Designing a nanobody against 7,8-dihydroneopterin aldolase

Target, 7,8-dihydroneopterin aldolase from Bacteroidia: MTTQIRLDKMKFYAYHGVMEQERNVGNHFTVDLTITAPLEAATRTDALEDTINYAEVFAVVKREMDIPSRLLEHVGGRILASLKASFPQITALEVKVSKMSPPFGGDVESAAVILRETYKA

Starting nanobody, numbered sequentially along the chain: QVQLVESGGGSVQAGGSLRLSCAASGSILSFQRIGWYRQAPGKQRELVAAIIALVSTKYADFVKGRFTISRDNAKNTVYLQMNSLKPEDTAVYYCKAAMVNEENAAEFDEYWGQGTQVTVSS

Modelled complex:
Amino acid sequence: MTTQIRLDKMKFYAYHGVMEQERNVGNHFTVDLTITAPLEAATRTDALEDTINYAEVFAVVKREMDIPSRLLEHVGGRILASLKASFPQITALEVKVSKMSPPFGGDVESAAVILRETYKA
Amino acid sequence: QVQLVESGGGSVQAGGSLRLSCAASGSILSFQRIGWYRQAPGKQRELVAAIIALVSTKYADFVKGRFTISRDNAKNTVYLQMNSLKPEDTAVYYCKAAMVNEENAAEFDEYWGQGTQVTVSS
């Protein structure tokens, strides 16, 4: 059995960006997260202790999003490292960090980076 | 580099109490995870209790409400209050912390204390 948890479209107002205007004014961001972990016990026990708590995950992501980075790759890296440090049972992570309506002159809905990591069990 | 120093171990009779302390050389607000592990002779280290993301606590099943983890942010110290101690709780207790690496945000570091002995007599 492969077990995954997703938190889709976590919404933040944050200050990531290369341009000074971006760091001063801020923007809307979304984070999509897939967590792979050995959660088979929760499918049998219905016990919260046997899964990864969604509220704790959100708090970790929010803490990192509240710290400005110039690059989306940098904040994405911190999110991955913080989640693995907080939940050592995680075996794989995928994070997508999206900046809405990015201010570089192109007509795009968002610019995003996707980072994937696997960890030895 | 973060250093963790445990104290408060010792010998007690079954049913007794002990309070362990883990003093950190830096701010405990920087830790993504900090907690207590124990290792009995011939066994692997196992989780006892942890504070996760500064928002919640996790306890091993064998704790069964007997132990409480807490923190004092001003003193950069984490505590383990151990009540209703059993001979099975005899072990070396270690403090462990994890935090994002300051020079490479895509990595994290783990730090262990040197351990403190807890012995529970029948």
């Amino acid at each position: 059995m492969t077990t995954q948890i997703r938190l889709d479209k976590m919404k933040f107002y944050a200050y990531h960006g290369v341009m000074e205007q971006e760091r001063n004014v801020g923007n809307h961001f979304t984070v999509d997260l897939t967590i792979t972990a050995p959660l088979e016990a929760a499918t049998r026990t219905d016990a919260l202790e046997d899964t990864i708590n969604y509220a704790e995950v959100f708090a970790v992501v929010k803490r990192e999003m509240d710290i400005p980075s110039r690059l989306l790759e940098h904040v994405g890296g911190r999110i991955l490292a913080s989640l693995k440090a907080s939940f050592p049972q995680i075996t794989a992570l995928e994070v997508k960090v999206s900046k809405m309506s990015p201010p570089f002159g192109g007509d795009v809905e968002s610019a995003a980076v996707i980072l994937r990591e696997t960890y030895k069990a | 580099q973060v250093q963790l120093v445990e104290s408060g171990g010792g010998s007690v009779q079954a049913g007794g109490s002990l309070r362990l302390s883990c003093a950190a050389s830096g701010s405990i607000l920087s830790f993504q995870r900090i907690g207590w592990y124990r290792q009995a002779p011939g066994k692997q280290r196992e989780l006892v209790a942890a504070i996760i993301a500064l928002v919640s606590t996790k306890y091993a099943d064998f704790v069964k409400g007997r132990f409480t983890i807490s923190r004092d942010n001003a003193k950069n110290t984490v505590y383990l209050q151990m009540n209703s101690l059993k001979p099975e709780d005899t072990a070396v207790y270690y403090c462990k912390a994890a935090m994002v690496n300051e020079e490479n945000a895509a990595e994290f570091d783990e730090y262990w204390g040197q351990g403190t002995q807890v012995t529970v007599s029948s």

Every structure and change in binding described here is a computer prediction, not an experimental observation.

Trial 1. Q: What do I52F in CDR2 and F108Y in CDR3 do to the starting nanobody? A: They are predicted to destabilize the complex greatly. Originally, I52 rests against target F87, and F108 against target K84 and A85. The variant has no reliable pose from which to read new contacts. A bulkier ring at 52 or an added hydroxyl at 108 may fit poorly, but their effects cannot be separated. The starting design remains the current lead.

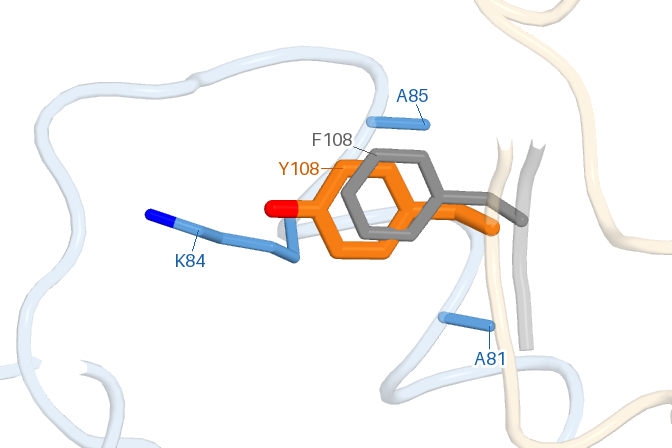
Binder F108Y beside target A81, K84 and A85, with the old side chain in gray, the new one in orange and target residues in blue. Dashes in these pictures mark polar contacts in a single prediction; a bond that most other predictions lack is treated as absent in the text.

Trial 2. Q: How does the binder fare with R33Q in CDR1 and S56N in CDR2? A: The pair is predicted to destabilize the complex severely, so it is dropped. Binder R33 hydrogen-bonds to the backbone of target S86 and lies against S86 and P88, where a helix gives way to a loop. Binder S56 hydrogen-bonds to target E56. Both replacements can form hydrogen bonds, but perhaps at the wrong distances; the model cannot place the variant with confidence.

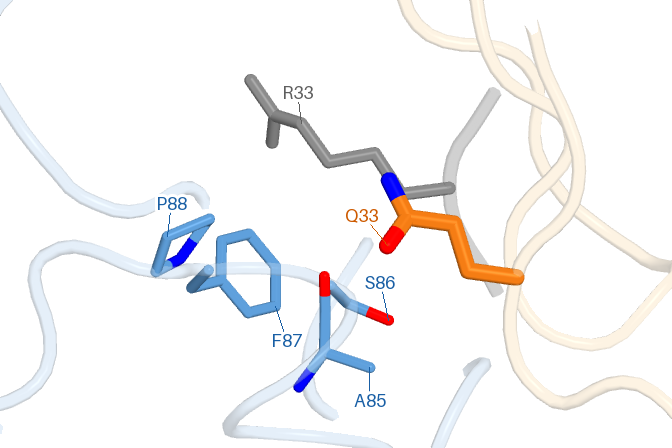
Binder R33Q near target S86, F87 and P88.

Trial 3. Q: What about threonine at both positions, R33T and S56T? A: A large destabilization is predicted, and the current lead stays. Threonine preserves the hydroxyl that binder S56 offers target E56, but is probably too short to reach the target S86 backbone as R33 does. With the pose uncertain, this remains an inference.

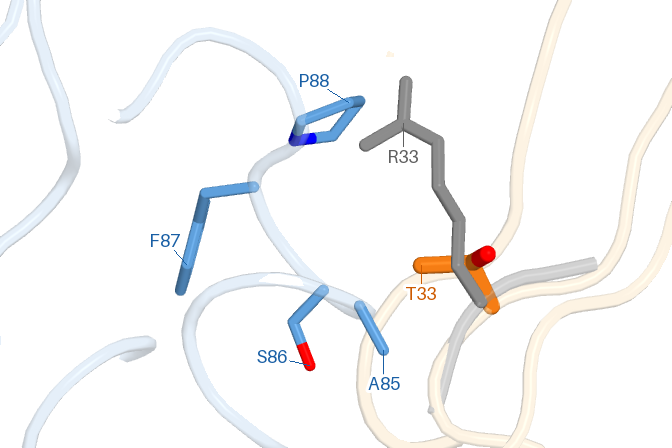
Binder R33T, laid onto the earlier design's pose, near target S86, F87 and P88.

Trial 4. Q: What happens with R33K and F108T? A: These are predicted to destabilize the complex sharply and are set aside. No dependable pose emerges. Lysine keeps the positive charge but lacks arginine's flat, hydrogen-bonding guanidinium group, while threonine removes the ring that covers target K84 and A85. Either loss could be responsible.

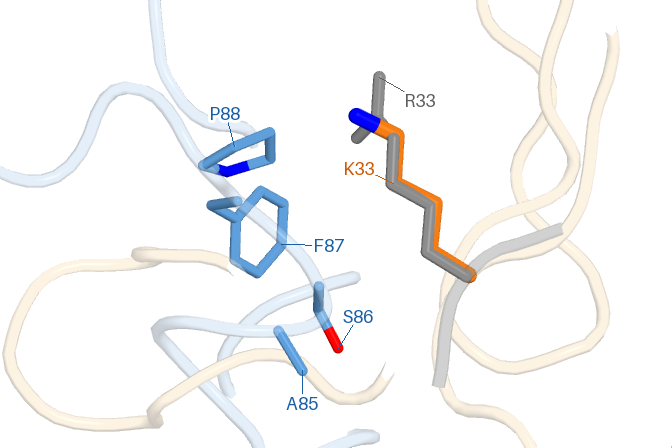
Binder R33K, laid onto the earlier design's pose, beside target A85, S86 and P88.

Trial 5. Q: What follows from L29F in CDR1 and A106R in CDR3? A: The predicted stability of the complex is essentially unchanged. Binder residue 29 hydrogen-bonds to target R63 through its own backbone, and phenylalanine keeps that bond. Binder A106 only grazes target G77 and A81, whereas R106 settles against G77 with no evident net gain. Both positions seem to tolerate larger side chains, but neither substitution is kept.

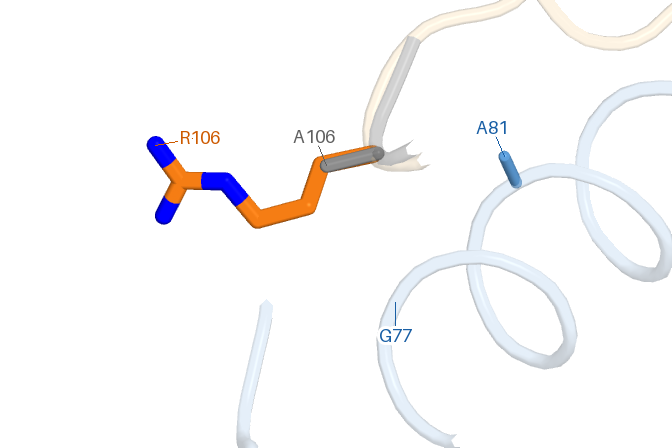
Binder A106R near target G77 and A81.

Trial 6. Q: What do A105K and A106T do in CDR3? A: They are predicted to destabilize the complex markedly, leaving its pose unresolved and the current lead in place. Binder A105 sits against target H74 and R78, where a long, positive lysine might be crowded or repelled. Position 106 has accepted arginine, which casts suspicion on 105, although branched threonine could disturb the loop in its own way.

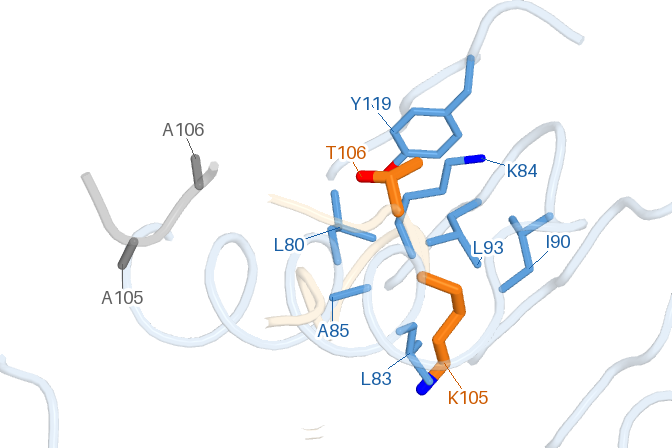
Binder A105K and A106T, laid onto the earlier design's pose, with target residues including L80, K84, A85 and Y119.

Trial 7. Q: How do V100N and A105L, also in CDR3, compare with the current lead? A: They are predicted to destabilize the complex and are not kept. Binder V100 lies on target A81 and S82, a helical surface of small side chains that suits a compact nonpolar partner. Asparagine brings polarity there, and leucine adds bulk where A105 meets target H74 and R78. The pose is too uncertain to show which matters.

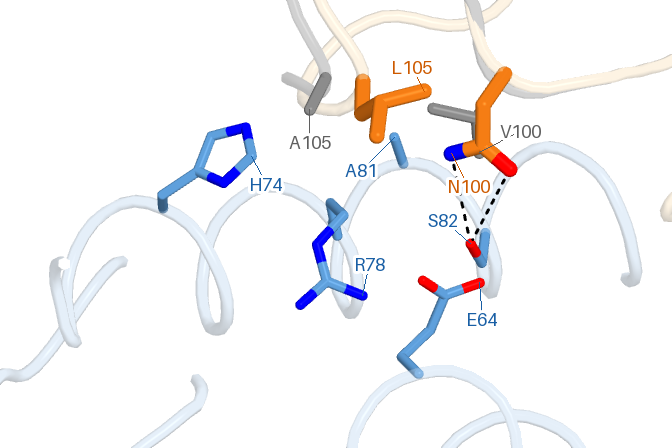
Binder A105L and V100N near target H74, R78, A81 and S82.

Trial 8. Q: What is the effect of S30Y and R33K in CDR1? A: The model predicts a strongly destabilized complex with no trustworthy pose, so the pair is discarded. Binder S30 only brushes target R63, and tyrosine may be hard to accommodate there. Lysine at 33 has now fared badly with two different partners, suggesting that charge alone cannot replace arginine's fit against target S86 and P88.

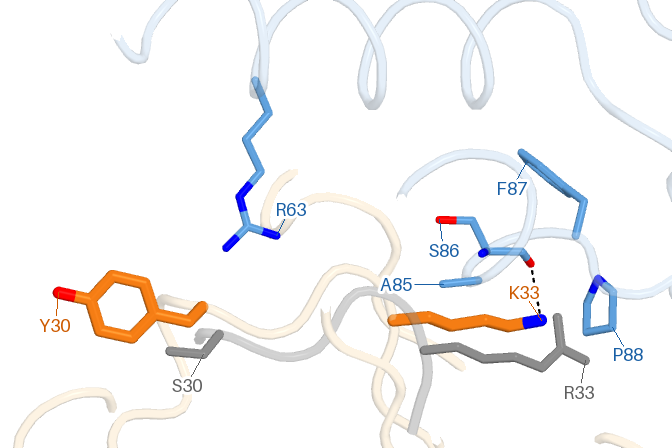
Binder R33K and S30Y near target R63, S86 and P88.

Trial 9. Q: And R33H together with F108V? A: This combination is predicted to destabilize the complex substantially, and the current lead stands. Histidine is shorter than arginine and mostly uncharged, so it may miss the target S86 backbone. Valine is nonpolar but offers target K84 and A85 less surface than phenylalanine. No well-defined pose is available to check either idea.

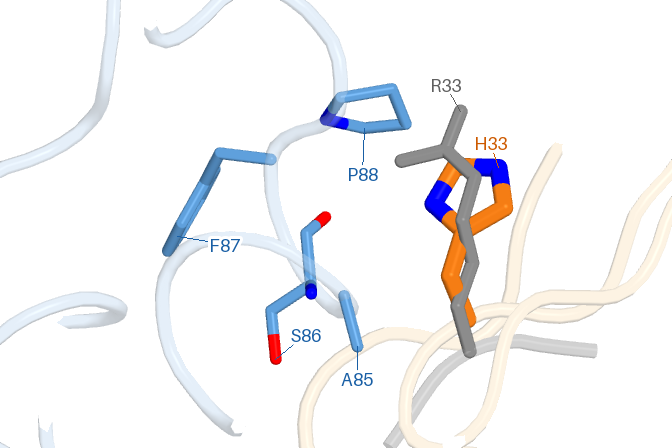
Binder R33H beside target S86, F87 and P88.

Trial 10. Q: What comes of A53I and L54V in CDR2? A: They are predicted to stabilize the complex. Binder A53 lightly touches target V60 and S86, while I53 skims R63 instead. Binder L54 only grazes target R63, but V54 nestles against both V60 and R63, a plausible fit for a short hydrophobic side chain.

Elsewhere, binder K58 gains a salt bridge to target E56. Binder Q32 loses its backbone hydrogen bond to target S86, and binder S56 keeps its hydrogen bond to target E56 but lies less snugly against it. The benefit may come from this wider adjustment. Both substitutions enter the current lead.

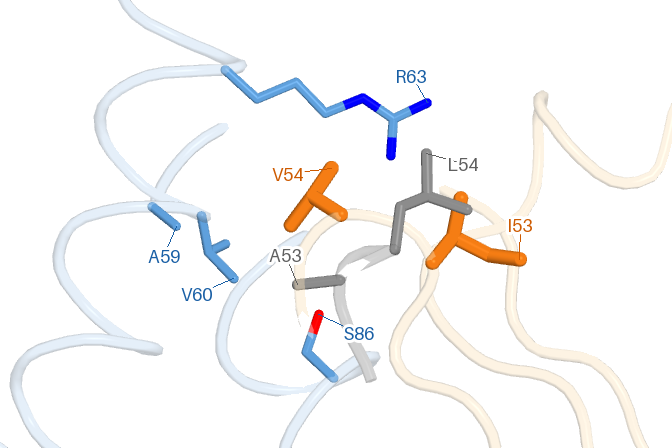
Binder L54V and A53I near target A59, V60, R63 and S86.

Trial 11. Q: How does the current lead respond to Q32L and S56K? A: A large loss of stability is predicted for the complex, so neither is adopted. Binder L32 rests on target S82 and A85 just as glutamine does. Binder K56, however, gives up serine's hydrogen bond to target E56 and finds no lasting contact, despite its complementary charge. Binder A98 also loses contact with target A85, and V100 with A81 and S82. Lysine may be too long here, though leucine could share the blame.

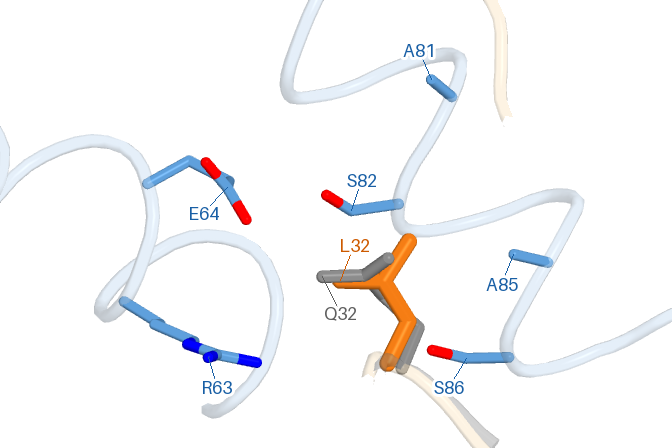
Binder Q32L near target E64, S82, A85 and S86.

Trial 12. Q: What do S30A and I53D do? A: They are predicted to destabilize the complex heavily and are not carried forward. Both original binder residues make only glancing contact with target R63. Aspartate might pair with that arginine, but it also puts a charge near nonpolar target V60, which could be costly. The pose is unreliable, and the loss of the S30 hydroxyl cannot be ruled out.

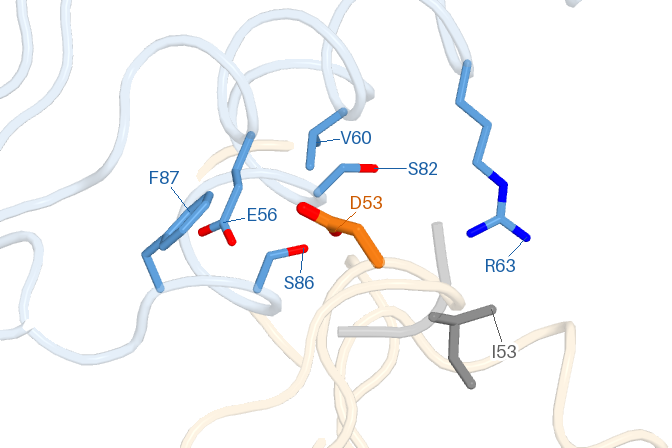
Binder I53D, laid onto the earlier design's pose, near target V60, R63, S86 and F87.

Trial 13. Q: What happens with R33I and V100P? A: The predicted result is a much less stable complex, so the current lead is retained. Isoleucine's side chain cannot hydrogen-bond to the target S86 backbone. Proline restricts the binder's backbone and may reshape CDR3 where V100 meets target A81 and S82. The model settles on no convincing pose.

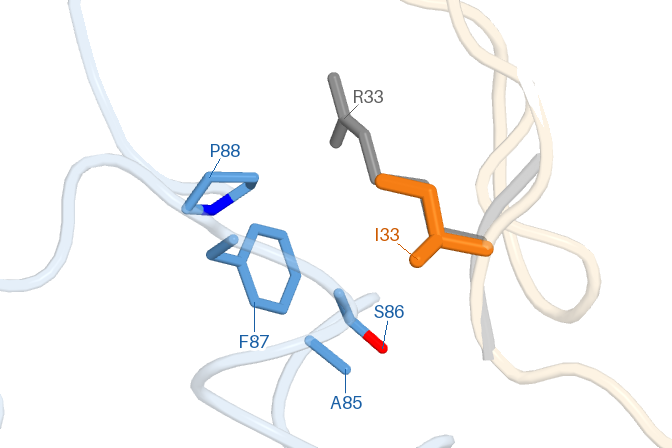
Binder R33I near target S86, F87 and P88.

Trial 14. Q: What about I53V and V54F in CDR2? A: Together they are predicted to stabilize the complex. Binder V53 brushes target R63 as isoleucine did. F54 only grazes R63, giving up valine's closer fit against target V60 and R63, so the substituted residues' own contacts do not explain the gain. Their neighbours may: binder V55 now rests on target A59, and binder S56 again lies closely against target E56. This variant becomes the current lead.

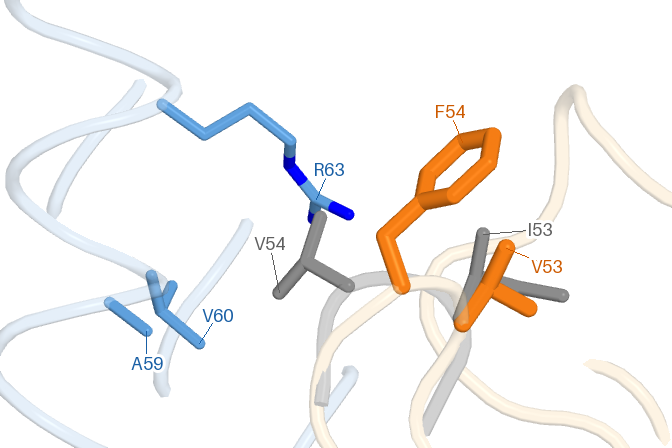
Binder V54F and I53V near target A59, V60 and R63.

Trial 15. Q: How do R33E and V53I fare? A: They are predicted to destabilize the complex drastically, with no credible pose, and are dropped. Glutamate reverses the charge at binder position 33 and cannot donate a hydrogen bond to the target S86 backbone. Isoleucine at 53, at the fringe of target R63, was tolerated in an earlier lead, so R33E is the likelier cause, though I53 beside F54 has not been tested alone.

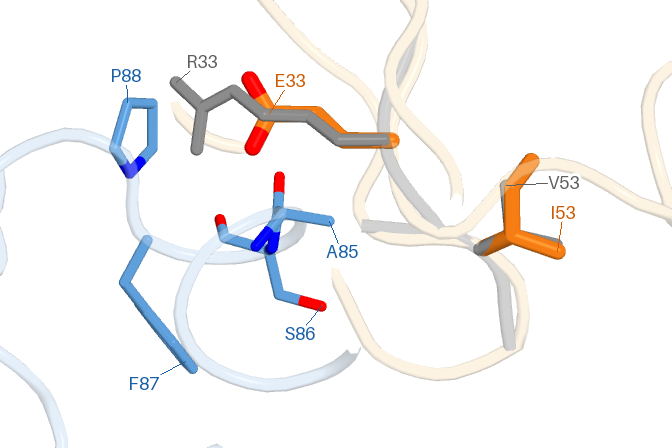
Binder R33E and V53I, laid onto the earlier design's pose, with target A85, S86, F87 and P88.

Trial 16. Q: What results from Q32K in CDR1 and E107A in CDR3? A: The pair is predicted to stabilize the complex. Binder K32 keeps glutamine's contacts with target S82 and A85 and adds a salt bridge to target E64, using both its hydrocarbon stem and its charged tip. Binder residue 107 only skims target A81 before and after. Meanwhile, binder K58 draws against target E56, and binder F108 trades contact with target A85 for Y119. The salt bridge is an appealing explanation, but removing the charge at 107 may also help. Both substitutions join the current lead.

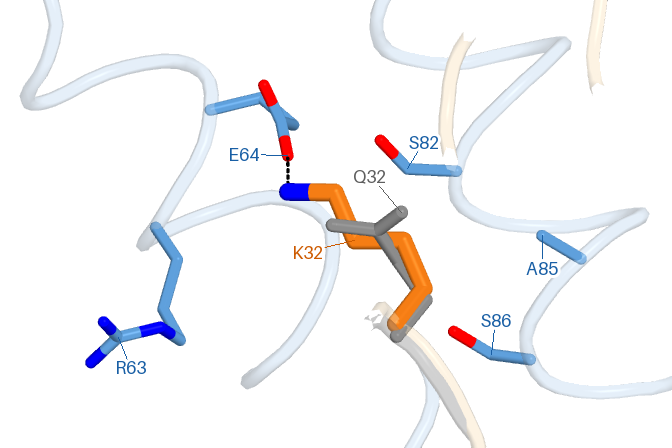
Binder Q32K near target E64, S82, A85 and S86.

The best design overall carries Q32K, A53V, L54F and E107A. It is predicted to form a much more stable complex than the starting nanobody, and its interface is modelled with confidence.

Final nanobody: QVQLVESGGGSVQAGGSLRLSCAASGSILSFKRIGWYRQAPGKQRELVAAIIVFVSTKYADFVKGRFTISRDNAKNTVYLQMNSLKPEDTAVYYCKAAMVNEENAAAFDEYWGQGTQVTVSS

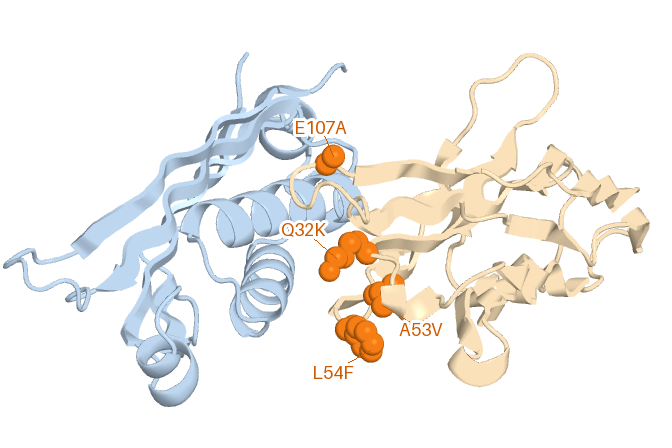
The whole final complex, with the target in pale blue, the binder in pale orange and side chains that differ from the start as orange spheres.

What does this target want from a binder? In CDR1, the predictions favor arginine at 33, bonded to the target S86 backbone and lying against P88. Every variant replacing it fares far worse, though each also carries a second substitution. They also favor lysine at 32, long enough to cover target S82 and A85 and pair with E64.

In CDR2, they favor hydrophobic side chains: I52 against target F87, valine at 53, F54 against target R63, which it meets more fully in the final model, and V55 against target E56 and A59. Target E56 is best served by a small hydrogen-bonding serine at binder position 56 and a salt bridge from binder K58.

In CDR3, they favor compact nonpolar residues along the target helix, with A98 on target A85, V100 on A81 and S82, and A105 on H74 and R78. The ring of binder F108 covers target K84 and Y119.

With the caution that all substitutions come in pairs, the predictions argue against replacing binder R33, S56 or F108, enlarging 52 or 105, putting aspartate at 53, or placing asparagine or proline at 100. A nearby opposite charge is not enough: the favored lysines are those that actually reach a target glutamate in the model.